Mutating a minibinder against the head closure knob

The surface of the head closure knob covered by this minibinder comprised a largely nonpolar helix, neighbouring strands bearing charged, polar and aromatic side chains, and a few loop residues. The 75-residue binder lay across it mainly with its first and third helices. All structures, and all gains or losses in binding, were computed rather than measured.

Target sequence: MDMVRMAIEAMYEDTCTIVEHRKTKEKGVVTYTDTVVLENQPCRLSFETITQAEKTDAASPVAQAVKLFVAPEVEIKSGSKIIVTHCGNSTEYTRSGVPGMHPTHQEIMLDLFKEWA

Starting binder: SEAEMRLYLDIVSILKKIDAEPKSDEELEGLREEAYQALEDFGAENIDAVVDMIMSFAGGLHQSAINRKAAADAQ

Structure prediction before any mutation:
Amino acid sequence: MDMVRMAIEAMYEDTCTIVEHRKTKEKGVVTYTDTVVLENQPCRLSFETITQAEKTDAASPVAQAVKLFVAPEVEIKSGSKIIVTHCGNSTEYTRSGVPGMHPTHQEIMLDLFKEWA
Amino acid sequence: SEAEMRLYLDIVSILKKIDAEPKSDEELEGLREEAYQALEDFGAENIDAVVDMIMSFAGGLHQSAINRKAAADAQ
Repeated sequence: MDMVRMAIEAMYEDTCTIVEHRKTKEKGVVTYTDTVVLENQPCRLSFETITQAEKTDAASPVAQAVKLFVAPEVEIKSGSKIIVTHCGNSTEYTRSGVPGMHPTHQEIMLDLFKEWA
Repeated sequence: SEAEMRLYLDIVSILKKIDAEPKSDEELEGLREEAYQALEDFGAENIDAVVDMIMSFAGGLHQSAINRKAAADAQ
């Protein structure tokens, strides 16, 4: 099991940083801040070509889904910003749906990050 | 240990092959059998479940390889 997980993690060529929009209190004053909860976490970004669920007769653009593979212990809350660095380029994402969880890894579908909820 | 290192390297080799280029269904089945054999040679337990986890991850690698090939062909 450990060697299998290590082999999977050897394929993690990217890194991610997880940011949460958290409520903080200082001497009774409530503010919201962007808090980095995990930094430079090894991961793997995958771009899947998907066909639109609806059939369009026009030449529909090919949609791409973005999937993230990461260690199963990493908790990414709904609404978090996920900054993935792939080949020197960083892109901001958010979690889409529920992670697919396995003992050796998890897979998370991503949407582009737009704004804090 | 040598046995642990052998298993690790065998599985990494399989994953790298899947990541390198698109594979046919027959090639993927062969690579699945290689993973099974590596775990059996190691003496692992629950081999079918472990192979399923490996191949679940490998599916994502394979989709990436397919997408890279499609992008290269469109250039």

Each mutant was made from the running best, initially the starting binder, and compared with it. The F57Y mutant was predicted to bind more loosely. Binder Phe57, on helix 3, nestled among target Ile8, Met11, Tyr12, Phe69 and His105. Tyrosine kept these neighbours and added a hydrogen bond to the backbone of Ile8, which perhaps did not repay the cost of fitting a longer, hydroxyl-tipped side chain into this space.

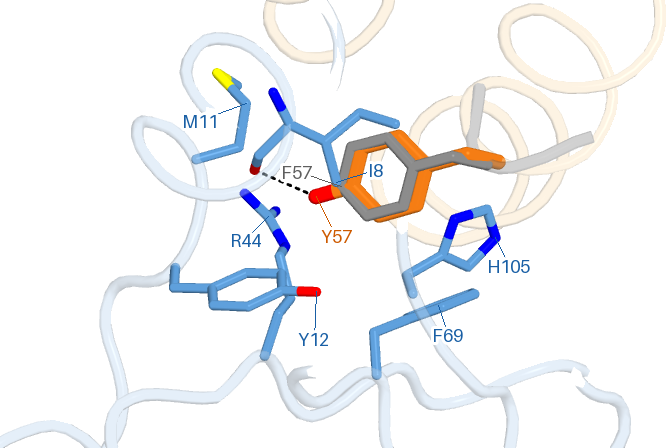
F57Y, with the old side chain gray, the new one orange, and target Ile8, Met11, Tyr12, Arg44, Phe69 and His105 blue. These views use one predicted model apiece and draw its polar contacts as dashes; the discussion ignores those that don't recur across predictions.

E45D did essentially nothing to predicted binding and was not kept. Neither acid made a lasting contact with the target from this binder loop position.

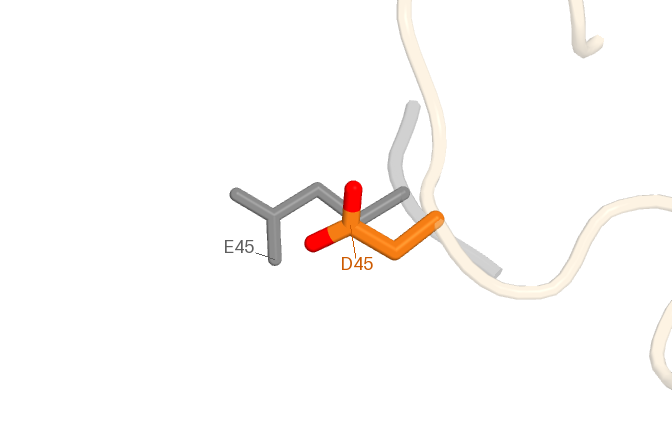
E45D, with no target residue close enough to be drawn.

The binder with I11L, L61H and R68Y was a far weaker candidate in the prediction. Its pose shifted, and residue 11 on helix 1 moved from target Ala7 to Val4. On helix 3, His61 lost leucine's packing against target Met11 and Arg44, while Tyr68 removed a positive charge near Arg44 but found no partner. Lost nonpolar packing was a plausible cause, though no single mutation could be blamed.

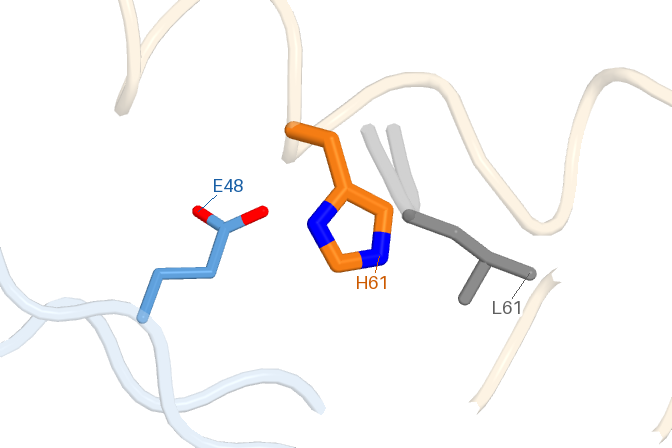
L61H with target Glu48, the old binder laid onto the new pose.

The binder was next altered by I54M, F57K and Q63K, and its predicted grip loosened greatly. The original helix 3 residues had touched target Val4, the pocket around Ile8 and Phe69, and Glu48, respectively. Burying lysine in that pocket may have been costly, but the mutant could not be placed reliably, so its contacts were unknown.

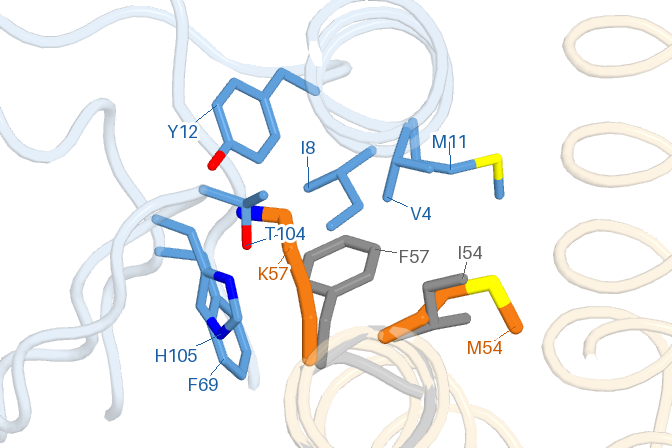
F57K and I54M laid onto the earlier pose, with target residues including Val4, Ile8, Met11 and Phe69.

With Y8F, L15G and L61A, the modelled interaction was disfavoured. Binder Phe8 kept tyrosine's contacts along the target helix. Gly15, on helix 1, only grazed target Met11 where leucine had covered Ile8 and Met11, Ala61 lost its contacts, and the pose shifted. Removing two leucines probably left Met11 poorly covered, and glycine may also have destabilized the binder helix.

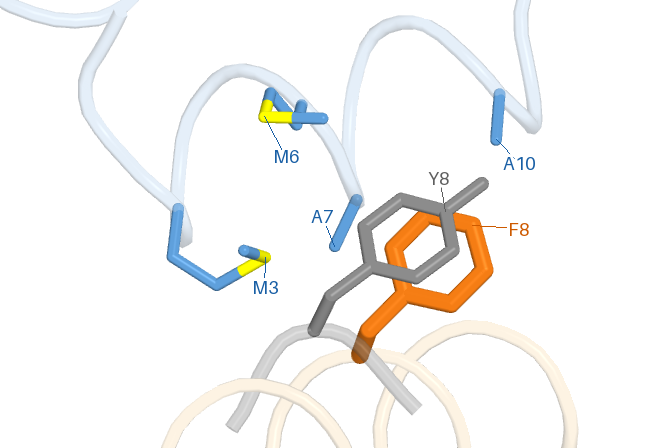
Y8F with target Met3, Met6, Ala7 and Ala10.

Y8M was predicted to be on par with the running best and was not adopted. Methionine still lay against target Met3, Met6 and Ala7 but gave up Ala10, while binder Ile11 gained target Val4. An aromatic ring seemed unnecessary here.

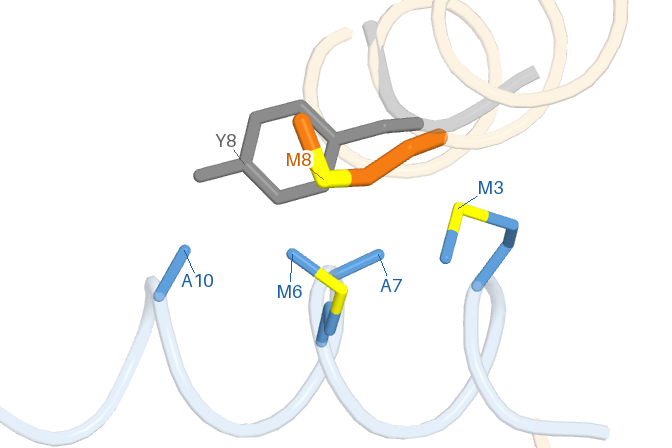
Y8M with target Met3, Met6, Ala7 and Ala10.

E4V had little effect on computed binding and was also set aside. Near the start of helix 1, glutamate and valine both rested on target Met3, suggesting that the charge mattered little. Binder Tyr8 lost its own contact with that methionine.

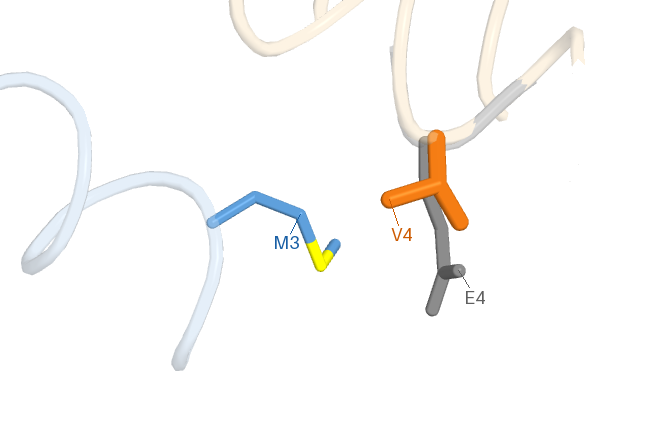
E4V with target Met3.

The mutant carrying I11W, D19P and G60K was predicted to be a much weaker binder. Trp11 reached target Met3 as well as Ala7, and Lys60 exchanged a backbone hydrogen bond to target Ser46 for contact with Phe69 and a salt bridge to Glu107. Pro19 lost aspartate's salt bridge to target Arg44. Proline or the bulky tryptophan may have disturbed helix 1, whose Glu4 and Tyr8 both lost contacts.

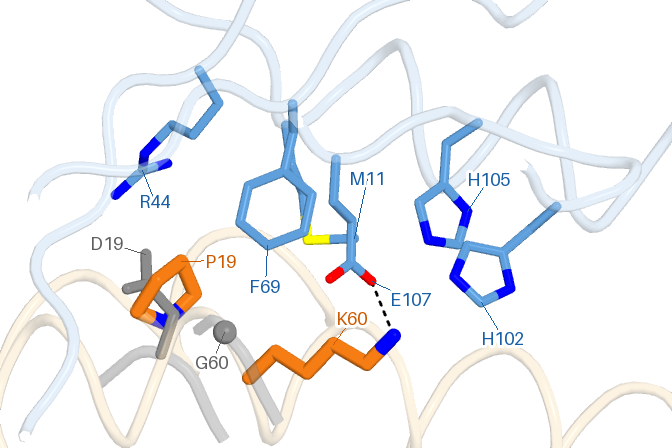
G60K and D19P with target residues including Met11, Arg44, Phe69 and Glu107.

The mutation S64D tightened the binder's predicted grip. Serine, on helix 3, had formed a hydrogen bond to target Ser46. Aspartate kept that bond, packed against Ser46 and added a salt bridge to target Arg44, which apparently outweighed the nearby negative charge of target Glu13. This mutant became the running best.

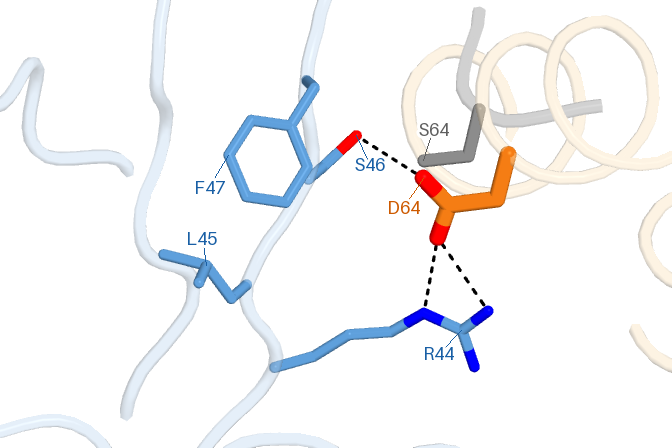
S64D with target Arg44, Leu45, Ser46 and Phe47.

Adding S13R, M53D and M55F favoured the modelled interaction. On helix 3, Met53 had lain against target Met1, His102 and Pro103, whereas Asp53 formed a hydrogen bond to His102. Binder Ser56 gained a hydrogen bond to target His105, and binder Phe42 and Phe57 reached target Met1 and Arg44, respectively. Polar partners may have suited the histidines, but residues 13 and 55, though without steady target contacts before or after, could have helped indirectly. All three mutations were carried forward.

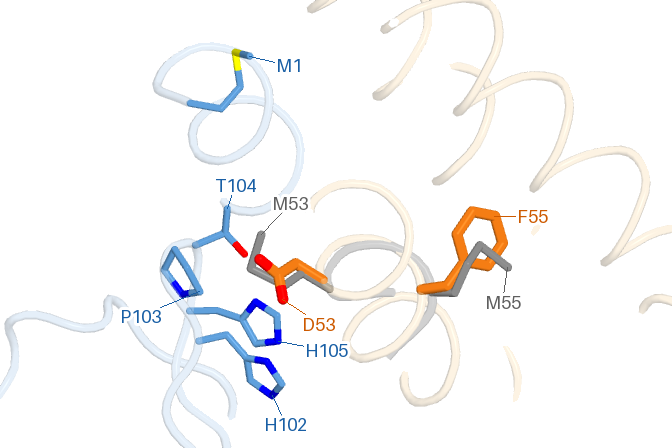
M53D and M55F with target Met1, His102, Pro103, Thr104 and His105.

The mutant with D19Y, Q63V and D64L was expected to bind about as well as the running best, and was not kept. Both salt bridges to target Arg44 disappeared, but Tyr19 packed against that arginine and hydrogen-bonded to it. Val63 moved from target Glu48 to Phe47, which binder Leu64 also touched. The new packing may have offset the lost charge pairs.

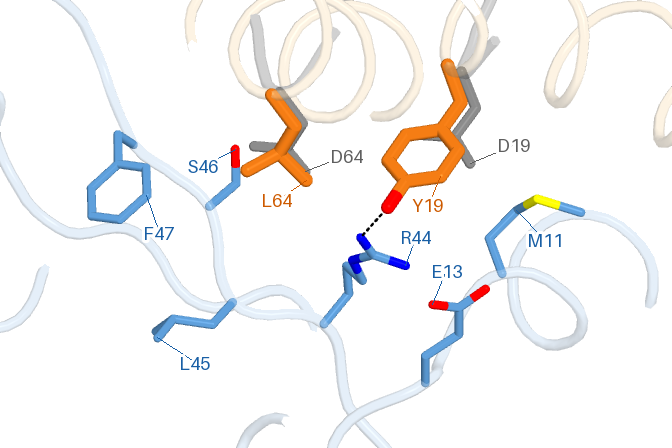
D64L and D19Y with target residues including Met11, Arg44, Ser46 and Phe47.

The effect of L39Y, S56R and D64A was a large reduction in predicted binding. Tyr39, on helix 2, made fuller contact with target Val4 than leucine had. However, Arg56 lost the hydrogen bond to target His105 and lay against His102, whose bond to binder Asp53 vanished. Ala64 gave up the bonds to target Arg44 and Ser46. These combined polar losses probably outweighed the added packing.

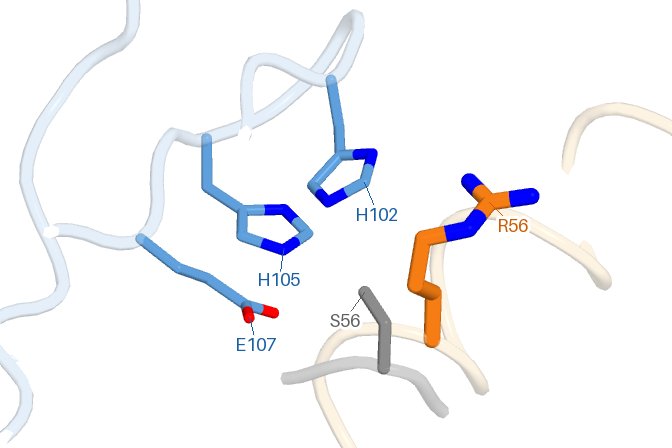
S56R with target His102, His105 and Glu107.

The binder with F42I was computed to be comparable to the running best, which stayed in place. Isoleucine on helix 2 lost phenylalanine's contact with target Met1, suggesting that this contact contributed little.

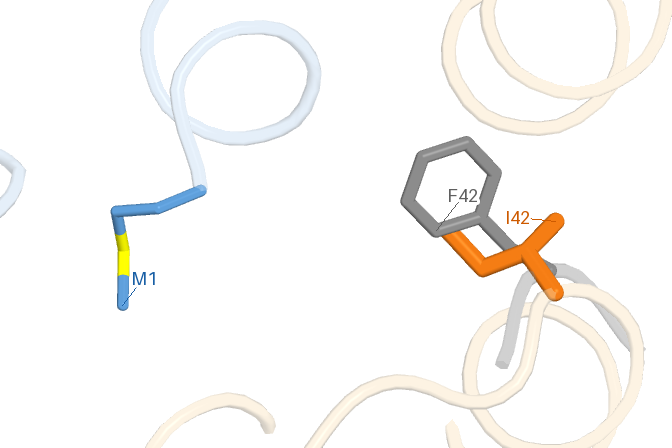
F42I with target Met1.

When the binder was altered by E4Q, D19P and R68E, its modelled hold loosened. Gln4 still touched target Met3. Glu68 removed a like charge near target Arg44 without pairing with it, and Pro19 kept contact with target Met11 but lost the salt bridge to Arg44. Binder Asp53 also lost its bond to target His102. These losses, or proline's strain on the helix, could explain the decline.

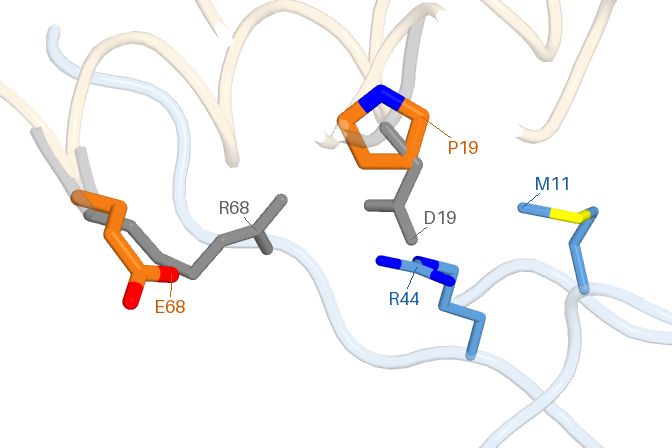
D19P and R68E with target Met11 and Arg44.

With L39F, F57Y and N67I, the predicted interaction was strongly disfavoured. Phe39 sat more fully on target Val4, and Tyr57 kept phenylalanine's neighbours. Ile67, on helix 3, replaced a hydrogen bond to the backbone of target Phe47 with packing, although binder Asp64 gained such a bond. The contacts did not explain so large a drop, but F57Y had already been unfavourable alone.

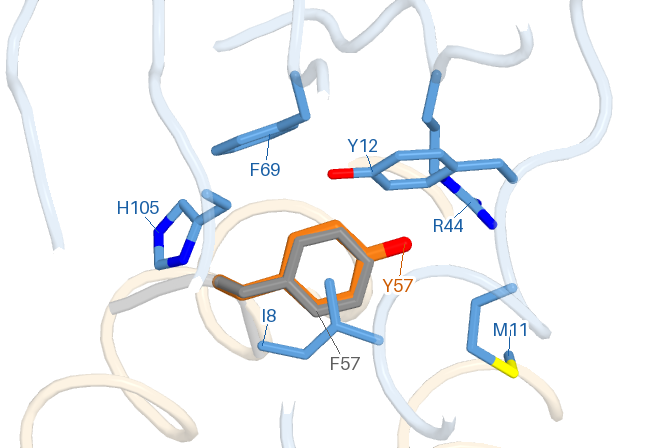
F57Y with target Ile8, Met11, Tyr12, Arg44, Phe69 and His105.

F57N was predicted to bind on par with the running best and was not adopted. Asparagine retained target Ile8 and His105, lost Met11, Arg44 and Phe69, and formed a hydrogen bond to Tyr12. That bond may have compensated for the reduced packing, so the pocket did not appear to demand a nonpolar ring.

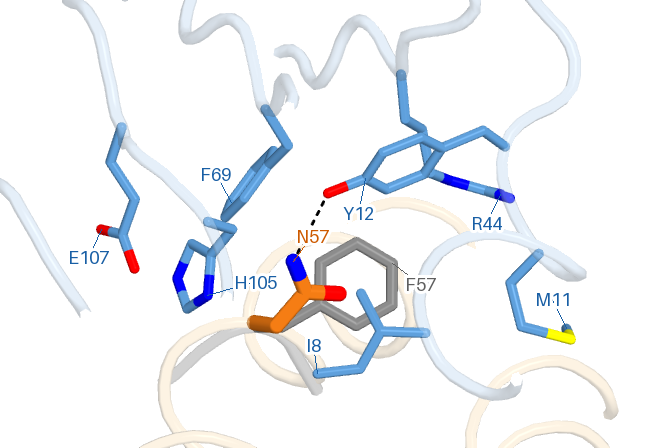
F57N with target residues including Ile8, Tyr12, Phe69 and His105.

K16F made essentially no difference to computed binding and was left out. From helix 1, both side chains leaned on target Met11, so lysine's hydrocarbon stem apparently served as well as a ring.

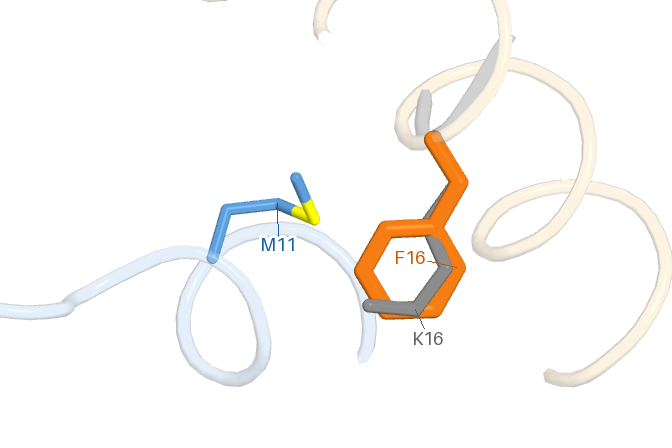
K16F with target Met11.

The binder with V12A, L15E and L61S was predicted to be far weaker than the running best. Ala12 nearly lost valine's contact with target Ala7. Glu15 kept target Met11 but lost Ala7 and Ile8, and Ser61 left Met11 and only brushed Arg44. Smaller or more polar side chains were probably poor covers for the nonpolar target helix, though their effects were not separated.

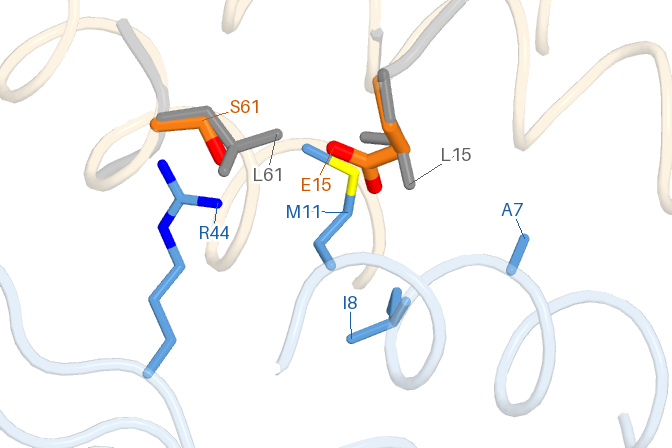
L15E and L61S with target Ala7, Ile8, Met11 and Arg44.

The best design overall carried S13R, M53D, M55F and S64D. It was predicted to bind far better than the starting binder, with a confidently modelled interface.

Final binder: SEAEMRLYLDIVRILKKIDAEPKSDEELEGLREEAYQALEDFGAENIDAVVDDIFSFAGGLHQDAINRKAAADAQ

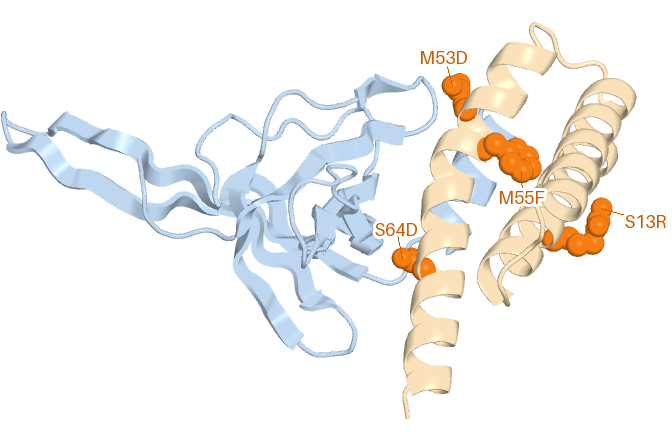
The final complex, with the target pale blue, the binder pale orange, and the side chains changed by S13R, M53D, M55F and S64D as orange spheres.

The predictions favoured nonpolar cover for the target helix from Met3 to Met11, supplied by binder residues including Tyr8, Ile11, Val12, Leu15, Ile54, Phe57 and Leu61. Methionine was tolerated at binder position 8 and asparagine at 57, and positions 4, 16, 42 and 45 accepted the single substitutions tried. Beside this patch they favoured matched polar groups: binder Asp19 and Asp64 at target Arg44, and binder Asp53 and Ser56 at target His102 and His105. Only the benefit of Asp64 was isolated, and a combination of Tyr19, Val63 and Leu64 could stand in for the salt bridges. The predictions argued against tyrosine at binder position 57 and, from combined mutations only, against lysine there, proline at 19, small or polar replacements for Leu15 and Leu61, and removing the polar bonds of positions 56 and 64 together.